# Mutating a minibinder against chemotaxis protein CheE

Target, CheE (possibly one domain of it): MTVLRIPVKSRLSTLIDRPGGVSVGVAVARAEANQATLKDQAMVVVDAALTQLLTTPAPSADDQDWVLRKIYVASNAVIDAAGPFSMTDLCQAAAGLCDLIDAHRDGPFDWRIVQSHAQAMRLLKDLPAEDETGRAALRDHLRQVVERKLGAAEA

Starting binder: LSPEFKAFLSPEEQEKFAKQLRKLLKPKKSEYKDSDDPEEKRRLERIQRTLYQMLGGGDGSDYNFDD

Modelled complex:
């Protein structure tokens, strides 16, 4: 099996050909408008991804892998859309969720992780960049969750 | 705090986090009052709604005791 994480452009072209690839083309066209419009368009993507995280019900054992893949894709969409606009705390929260999904081995995934990350990400998106008290509280909470799930508590 | 946040925190950590979120829930007159933009007002409302849900309040009625 080829290492898929390397040939991004050819695999993205394949991914774009699936029924939904139109949204990528629309985002590209809007990105050429101007910088303020680019941020507004990126935040639409972020909002859609957060909505997916917040509204996806906990999976059954039979469909958990598929549902976690959808959640992973949505969380990556947050990183990709918000990263160019220096929303570091939001992107770190999304990356933490991806790390927890990547580290998951077997058994049911704790869906409370998805819900808490999604609510924290929504808040990180809406809080003013200068509101360090709120951002620090959310950042510290999410860091504790990631450390406890990935650290010795999992061992 | 809602169950999603309590699951991974000790009781002391839960209290600290809830206290921090409550500080965000209380709007400062000088910091957030200039909502001359309807989009800014909607953003502030979303912040308060999200905080309320995270603190374990349903529709926010328990926190509408503004002084």

All structures and binding effects here are computed, not measured.

## 1. F8M and E13T

The template, meaning the best design so far, is initially the starting binder. Its Phe8, in helix 1, rests against the target's Ile113, Val145 and Lys149, and its backbone hydrogen-bonds to Arg148. Glu13, in helix 2, forms a salt bridge with that arginine. Are F8M and E13T likely to harm binding?

Result: Yes, likely harmful. The mutant cannot be placed reliably on the target. Threonine cannot keep the salt bridge, but either mutation could be responsible.

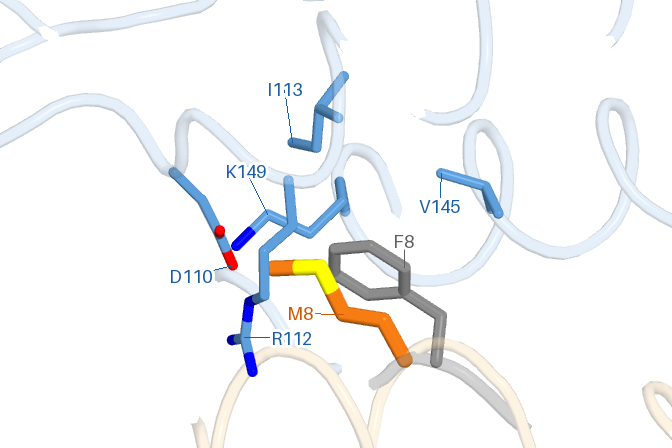
F8M overlaid on the template's pose near target Ile113, Val145 and Lys149, with the old side chain gray, the new one orange and target residues blue. These views use one predicted model apiece and draw its polar contacts as dashes; the text counts only contacts that most of the models share.

## 2. L9A, Q20M and L24R

The binder's loop residue Leu9 touches the target's His141, while Gln20 and Leu24 in helix 2 meet target Ala137 and Gly134. Should I prioritize L9A with Q20M and L24R?

Result: No, predicted binding falls, and no dependable pose emerges. Shrinking one leucine and replacing another with a charged residue may cost nonpolar contact.

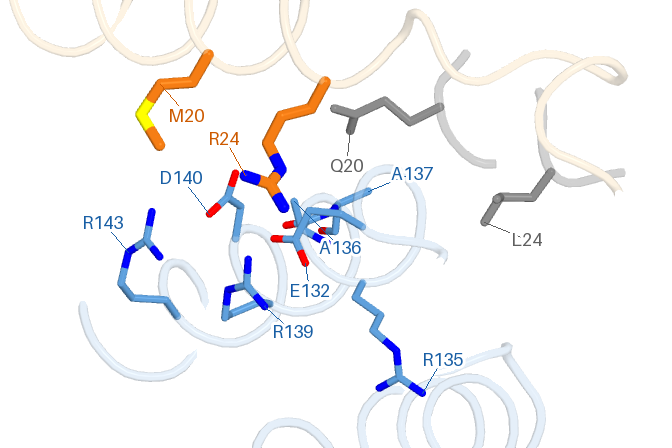
L24R and Q20M overlaid on the template's pose near target Arg135, Ala136 and Ala137.

## 3. F5H and E13T

Binder Phe5, in helix 1, lies against the target's Ser116, Gln119 and His141, and Glu13 pairs with target Arg148. With F5H and E13T, is binding tightened or loosened?

Result: Loosened, by the look of the prediction, with the pose uncertain. Both mutants carrying E13T fare worse, which suggests the salt bridge matters without isolating it.

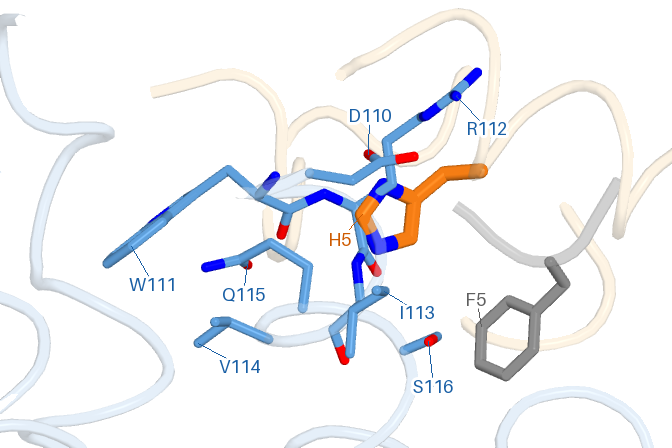
F5H overlaid on the template's pose near target Arg112, Gln115 and Ser116.

## 4. L9M

Leu9, between the binder's first two helices, contacts the target's His141. Is L9M likely to be harmful?

Result: No, likely neutral, and the template stays. Methionine keeps the contact, so either nonpolar chain seems to serve.

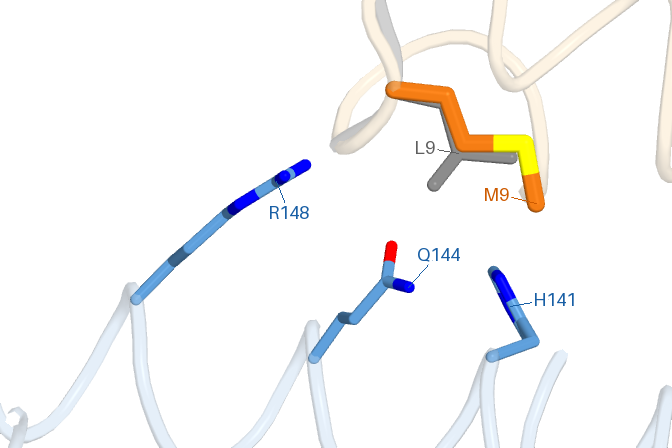
L9M beside target His141, Gln144 and Arg148.

## 5. P27K, L51I and Q53M

Binder Pro27, in helix 2, has no lasting target contact. In helix 3, Leu51 meets the target's Leu123, and Gln53 grazes Gln119 and Arg122. Should I prioritize P27K with L51I and Q53M?

Result: Yes, predicted binding rises greatly, and this mutant becomes the template. Lys27 forms a salt bridge with target Asp131, Ile51 keeps Leu123, and Met53 remains peripheral. The new charge pair, relief of proline strain in the helix or a better fit at Leu123 could each contribute.

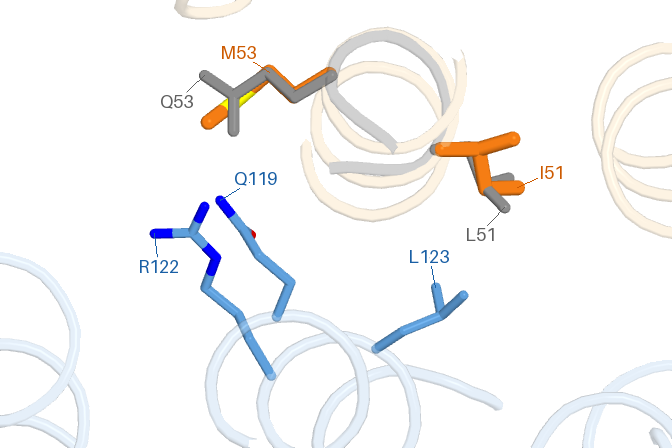
Q53M and L51I beside target Gln119, Arg122 and Leu123.

## 6. I51Q

The binder's Ile51 makes a hydrophobic contact with the target's Leu123. Does I51Q tighten or loosen binding?

Result: Greatly loosened, according to the prediction, which finds no convincing pose. A leucine surface probably offers glutamine's polar amide nothing to replace the water it sheds.

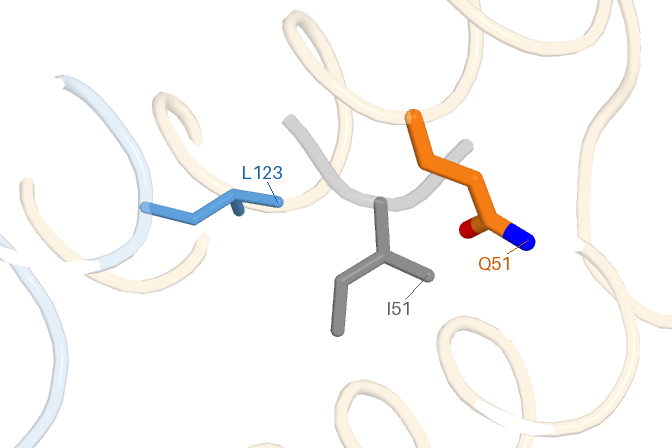
I51Q beside target Leu123.

## 7. L24F

Binder Leu24 now sits against the target's Leu127 and Gly134. Is L24F likely to harm binding?

Result: Yes, likely very harmful. Phenylalanine keeps both contacts and reaches target Asp131, but binder Lys27 loses its salt bridge there, and binder Arg43 loses its hydrogen bond to the backbone of target Asp126. The ring may be too bulky, disturbing nearby polar pairs.

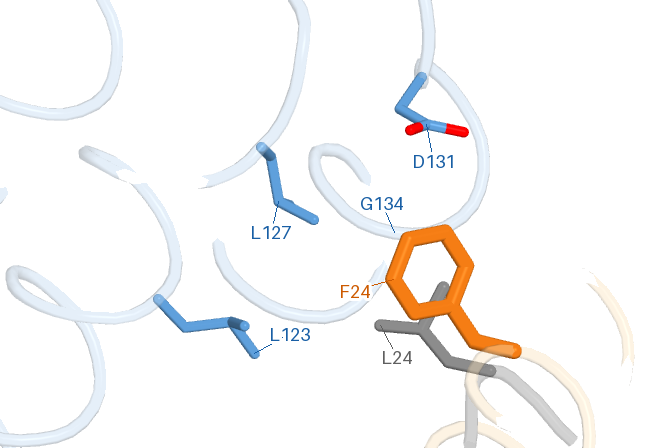
L24F among target Leu123, Leu127, Asp131 and Gly134.

## 8. F5R, A7K and R43I

In the binder's first helix, Phe5 touches target Ser116, Gln119 and His141, and Ala7 touches Arg112. Binder Arg43, in helix 3, hydrogen-bonds to the backbone of target Asp126. Should I prioritize F5R with A7K and R43I?

Result: No, predicted binding falls, and the pose shifts. Arg5 finds no stable partner, Lys7 only brushes target Arg148, and Ile43 trades the hydrogen bond for contact with target Pro128. Binder Glu4 also loses its contacts. The target's arginines may repel the added positive charges.

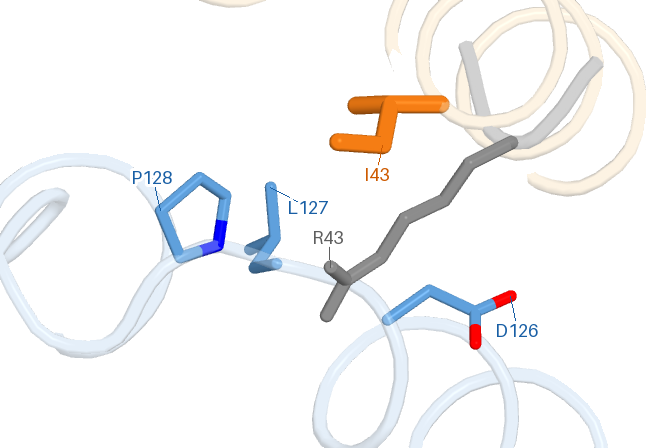
R43I near target Asp126, Leu127 and Pro128, with the old binder overlaid on the new pose.

## 9. F8L and L9M

Binder Phe8 now contacts the target's Asp110, Ile113, Val145, Arg148 and Lys149, while Leu9 meets His141 and Gln144. With F8L and L9M, is binding tightened or loosened?

Result: Tightened, in the prediction, making this the new template. Leu8 keeps Ile113, Val145 and the backbone hydrogen bond to Arg148, and Met9 keeps His141. Since L9M alone was neutral earlier, F8L is the likelier cause. Leucine may fit the nonpolar patch without crowding its charged rim.

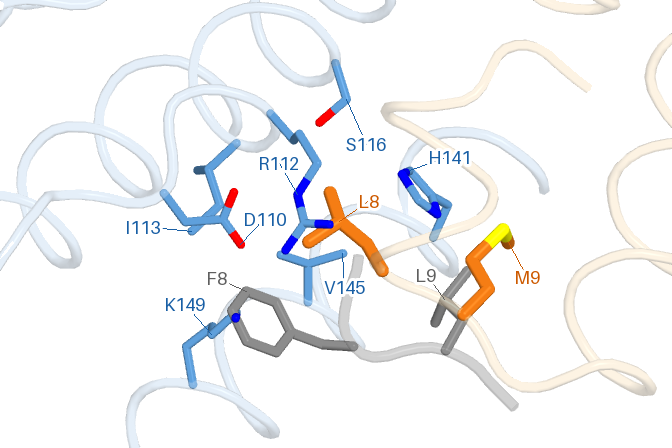
F8L and L9M near target Ile113, His141 and Val145.

## 10. F5L and M9L

The binder's Phe5 spans target Ser116, Gln119 and His141, and Met9 shares His141. Are F5L and M9L likely to be harmful?

Result: No, likely neutral, so the template stands. Leu9 retains His141, while Leu5 only skims Ser116 and His141. The aromatic ring seems dispensable in this combination.

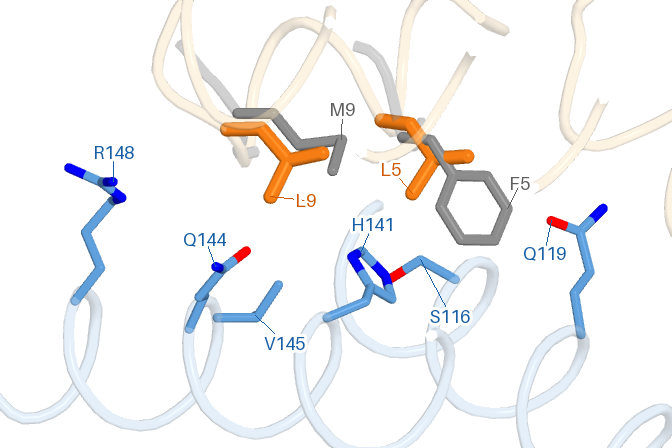
F5L and M9L near target Ser116, Gln119 and His141.

## 11. F5L, K27V and M53E

Binder Phe5 lies on the target's Ser116, Gln119 and His141. Lys27 now only grazes target Asp131, as Met53 does Gln119 and Arg122. Should I prioritize F5L with K27V and M53E?

Result: No, binding is expected to fall. Leu5 keeps just Ser116, Val27 has no steady partner, and Glu53 forms no salt bridge with Arg122. Binder Thr50 also loses a hydrogen bond to Arg122. F5L was tolerated alongside M9L, so suspicion leans toward the other mutations.

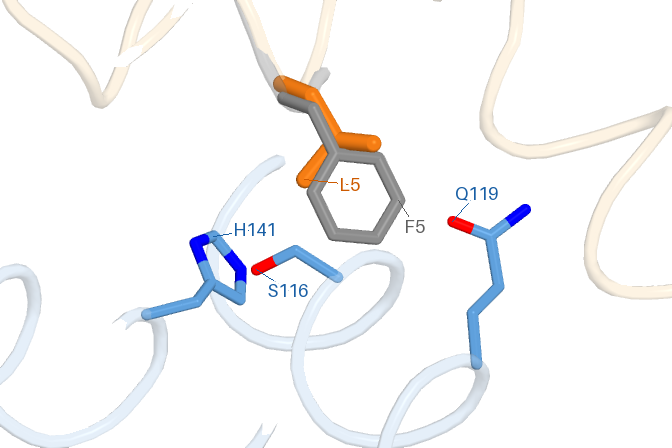
F5L beside target Ser116, Gln119 and His141.

## 12. K28L

Lys28, in the binder's second helix, forms a salt bridge with the target's Asp131. Does K28L tighten or loosen binding?

Result: Predicted binding is much looser. Leucine hardly reaches Asp131, and binder Thr50 loses its hydrogen bond to target Arg122. The aspartate probably needs a polar partner, which leucine cannot be.

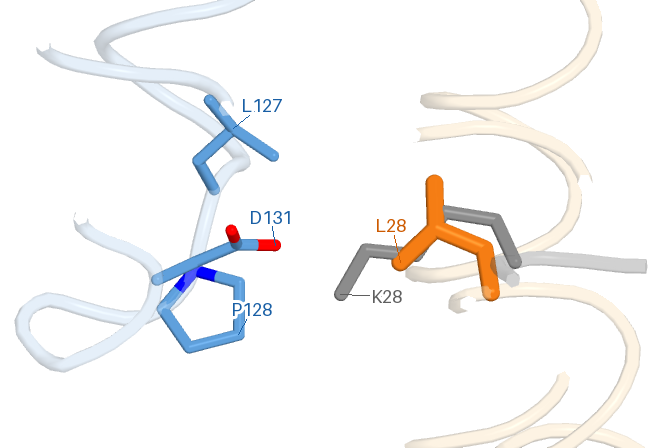
K28L near target Leu127, Pro128 and Asp131.

## 13. E4F and R43E

Binder Glu4, in helix 1, rests on the target's Arg112, Gln115 and Ser116. Arg43 hydrogen-bonds to the backbone of target Asp126 and touches Pro128. Are E4F and R43E likely to harm binding?

Result: Yes, likely harmful. Phe4 keeps Arg112 and Gln115, but Glu43 loses the hydrogen bond, and other helix 3 contacts drop away. A carboxylate near Asp126 is a plausible cause, though it is not tested alone.

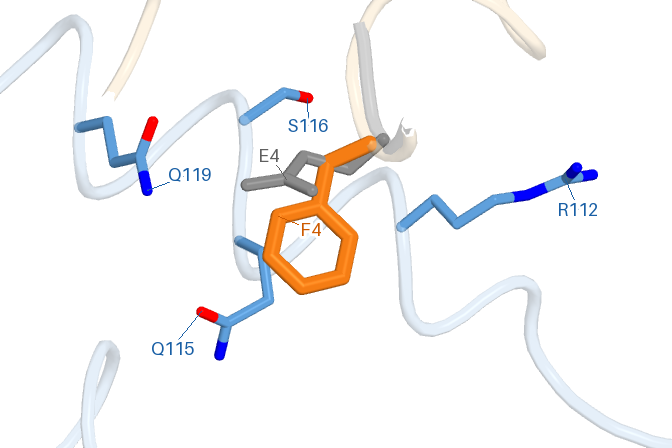
E4F near target Arg112, Gln115 and Ser116.

## 14. F17Y, L24N and R43Y

In binder helix 2, Phe17 covers target Ala137, Leu138 and His141, and Leu24 meets Leu127 and Gly134. Arg43 engages target Asp126 and Pro128. Should I prioritize F17Y with L24N and R43Y?

Result: No, predicted binding falls steeply, and the binder's placement is unresolved. Polar groups at 17 and 24 may suit this largely nonpolar surface poorly, but the three effects cannot be separated.

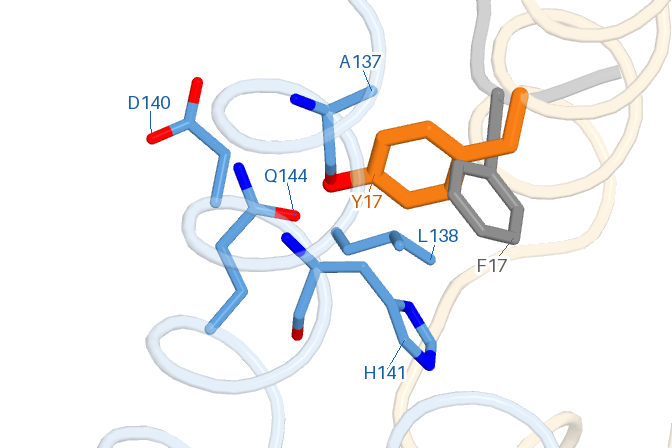
F17Y overlaid on the template's pose near target Ala137, Leu138 and His141.

## 15. L8I and R43Y

The binder's Leu8 nestles against target Ile113 and Val145, while Arg43 bonds to the backbone of target Asp126 and touches Pro128. With L8I and R43Y, is binding tightened or loosened?

Result: Much loosened, by the look of the model. Ile8 loses Ile113 but keeps Val145 and its backbone bond to target Arg148. Tyr43 still hydrogen-bonds to Asp126 but leaves Pro128. Isoleucine's different branching or the loss of arginine's charge could be responsible.

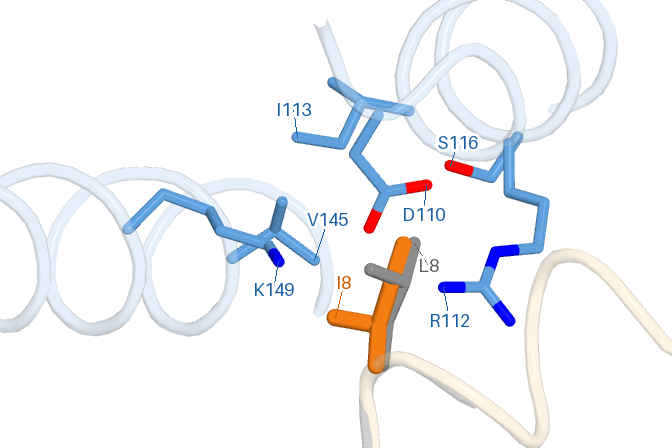
L8I near target Ile113, Val145 and Lys149.

## 16. I51K

Binder Ile51, in helix 3, leans on the target's Leu123. Is I51K likely to be harmful?

Result: Yes, likely very harmful, with no trustworthy pose. Together with I51Q, this suggests that the site rejects polar side chains, charged or not.

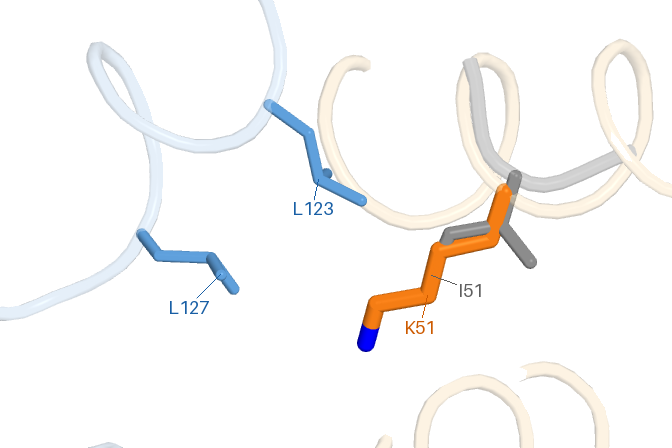
I51K near target Leu123 and Leu127.

## 17. T50I and M54L

In binder helix 3, Thr50 hydrogen-bonds to target Arg122 and touches Leu123, while Met54 contacts Gln119 and Leu123. Should I prioritize T50I with M54L?

Result: No, predicted binding falls. Ile50 touches both of threonine's partners but cannot make the hydrogen bond, and the shorter Leu54 keeps only Gln119. Either loss might explain the decline.

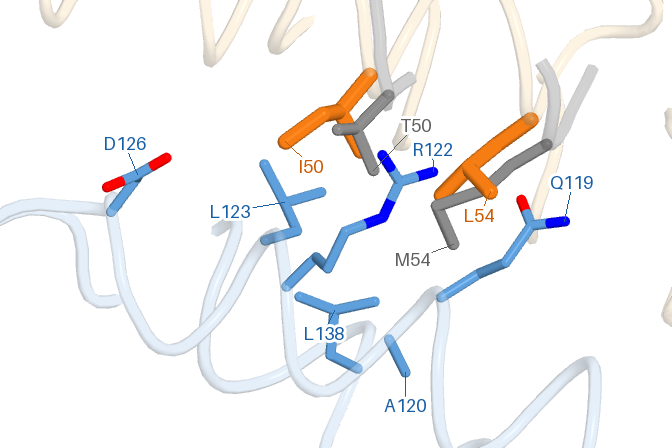
T50I and M54L beside target Gln119, Arg122 and Leu123.

## 18. K28Y

The binder's Lys28 pairs its charge with the target's Asp131. Does K28Y tighten or loosen binding?

Result: Tightened, as modelled, and the mutant becomes the template. Tyrosine hydrogen-bonds to Asp131 and lays its ring against target Leu127 and Pro128. Unlike leucine, it seems to satisfy the aspartate while also covering nonpolar surface.

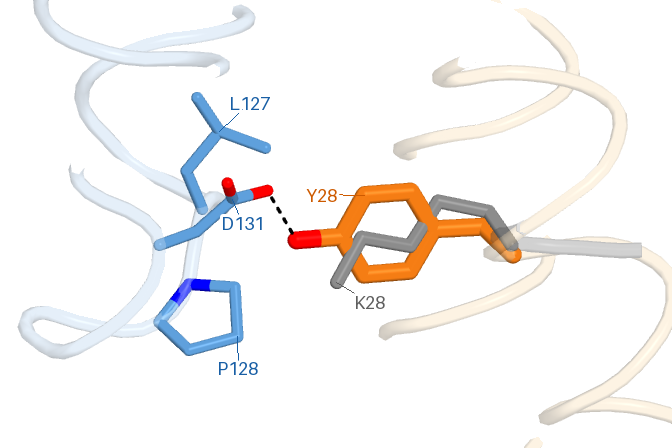
K28Y beside target Leu127, Pro128 and Asp131.

## 19. E4V

Binder Glu4 contacts the target's Arg112, Gln115 and Ser116. Is E4V likely to harm binding?

Result: No, likely neutral, and the template is kept. Valine touches the same residues, suggesting that glutamate's charge adds little.

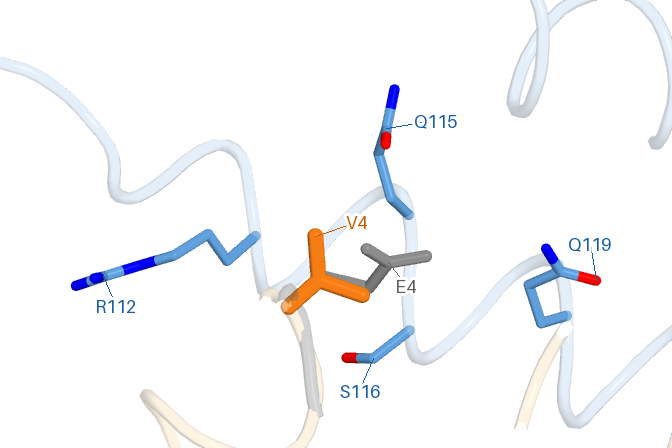
E4V beside target Arg112, Gln115 and Ser116.

## What does CheE want from a binder?

The best design is mutant 18, carrying F8L, L9M, P27K, K28Y, L51I and Q53M. Its interface is confidently modelled, and its predicted binding is far better than the starting binder's.

Final binder: LSPEFKALMSPEEQEKFAKQLRKLLKKYKSEYKDSDDPEEKRRLERIQRTIYMMLGGGDGSDYNFDD

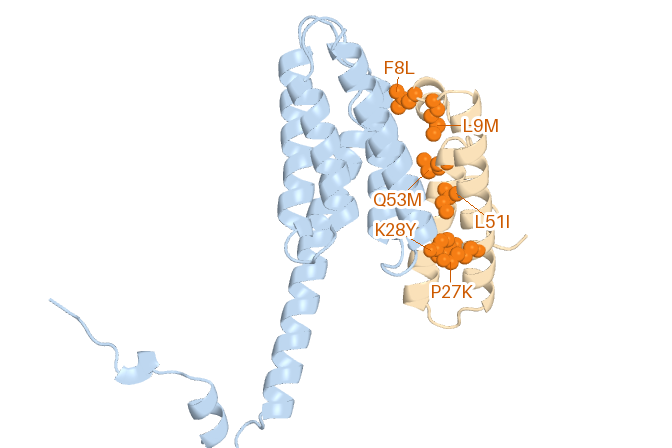
The final complex, with the target pale blue, the binder pale orange and side chains that differ from the start as orange spheres.

The predictions favor well-fitted nonpolar side chains at binder positions 51, 24 and 8: isoleucine against target Leu123, leucine over Gly134, and leucine against Ile113 and Val145. At binder position 28 they favor tyrosine, which both bonds to target Asp131 and covers the Leu127–Pro128 loop. The clearest things to avoid are polar residues at 51, a bulky ring at 24, and a side chain at 28 that cannot bond to the aspartate.

On evidence from combined mutations only, they also favor keeping binder Glu13 for target Arg148, Phe17 for Leu138 and His141, Lys27 for Asp131, Arg43 for the Asp126 backbone, Thr50 for Arg122 and Met54 for Leu123. Binder positions 4 and 9 look more forgiving, accepting glutamate or valine and leucine or methionine, respectively.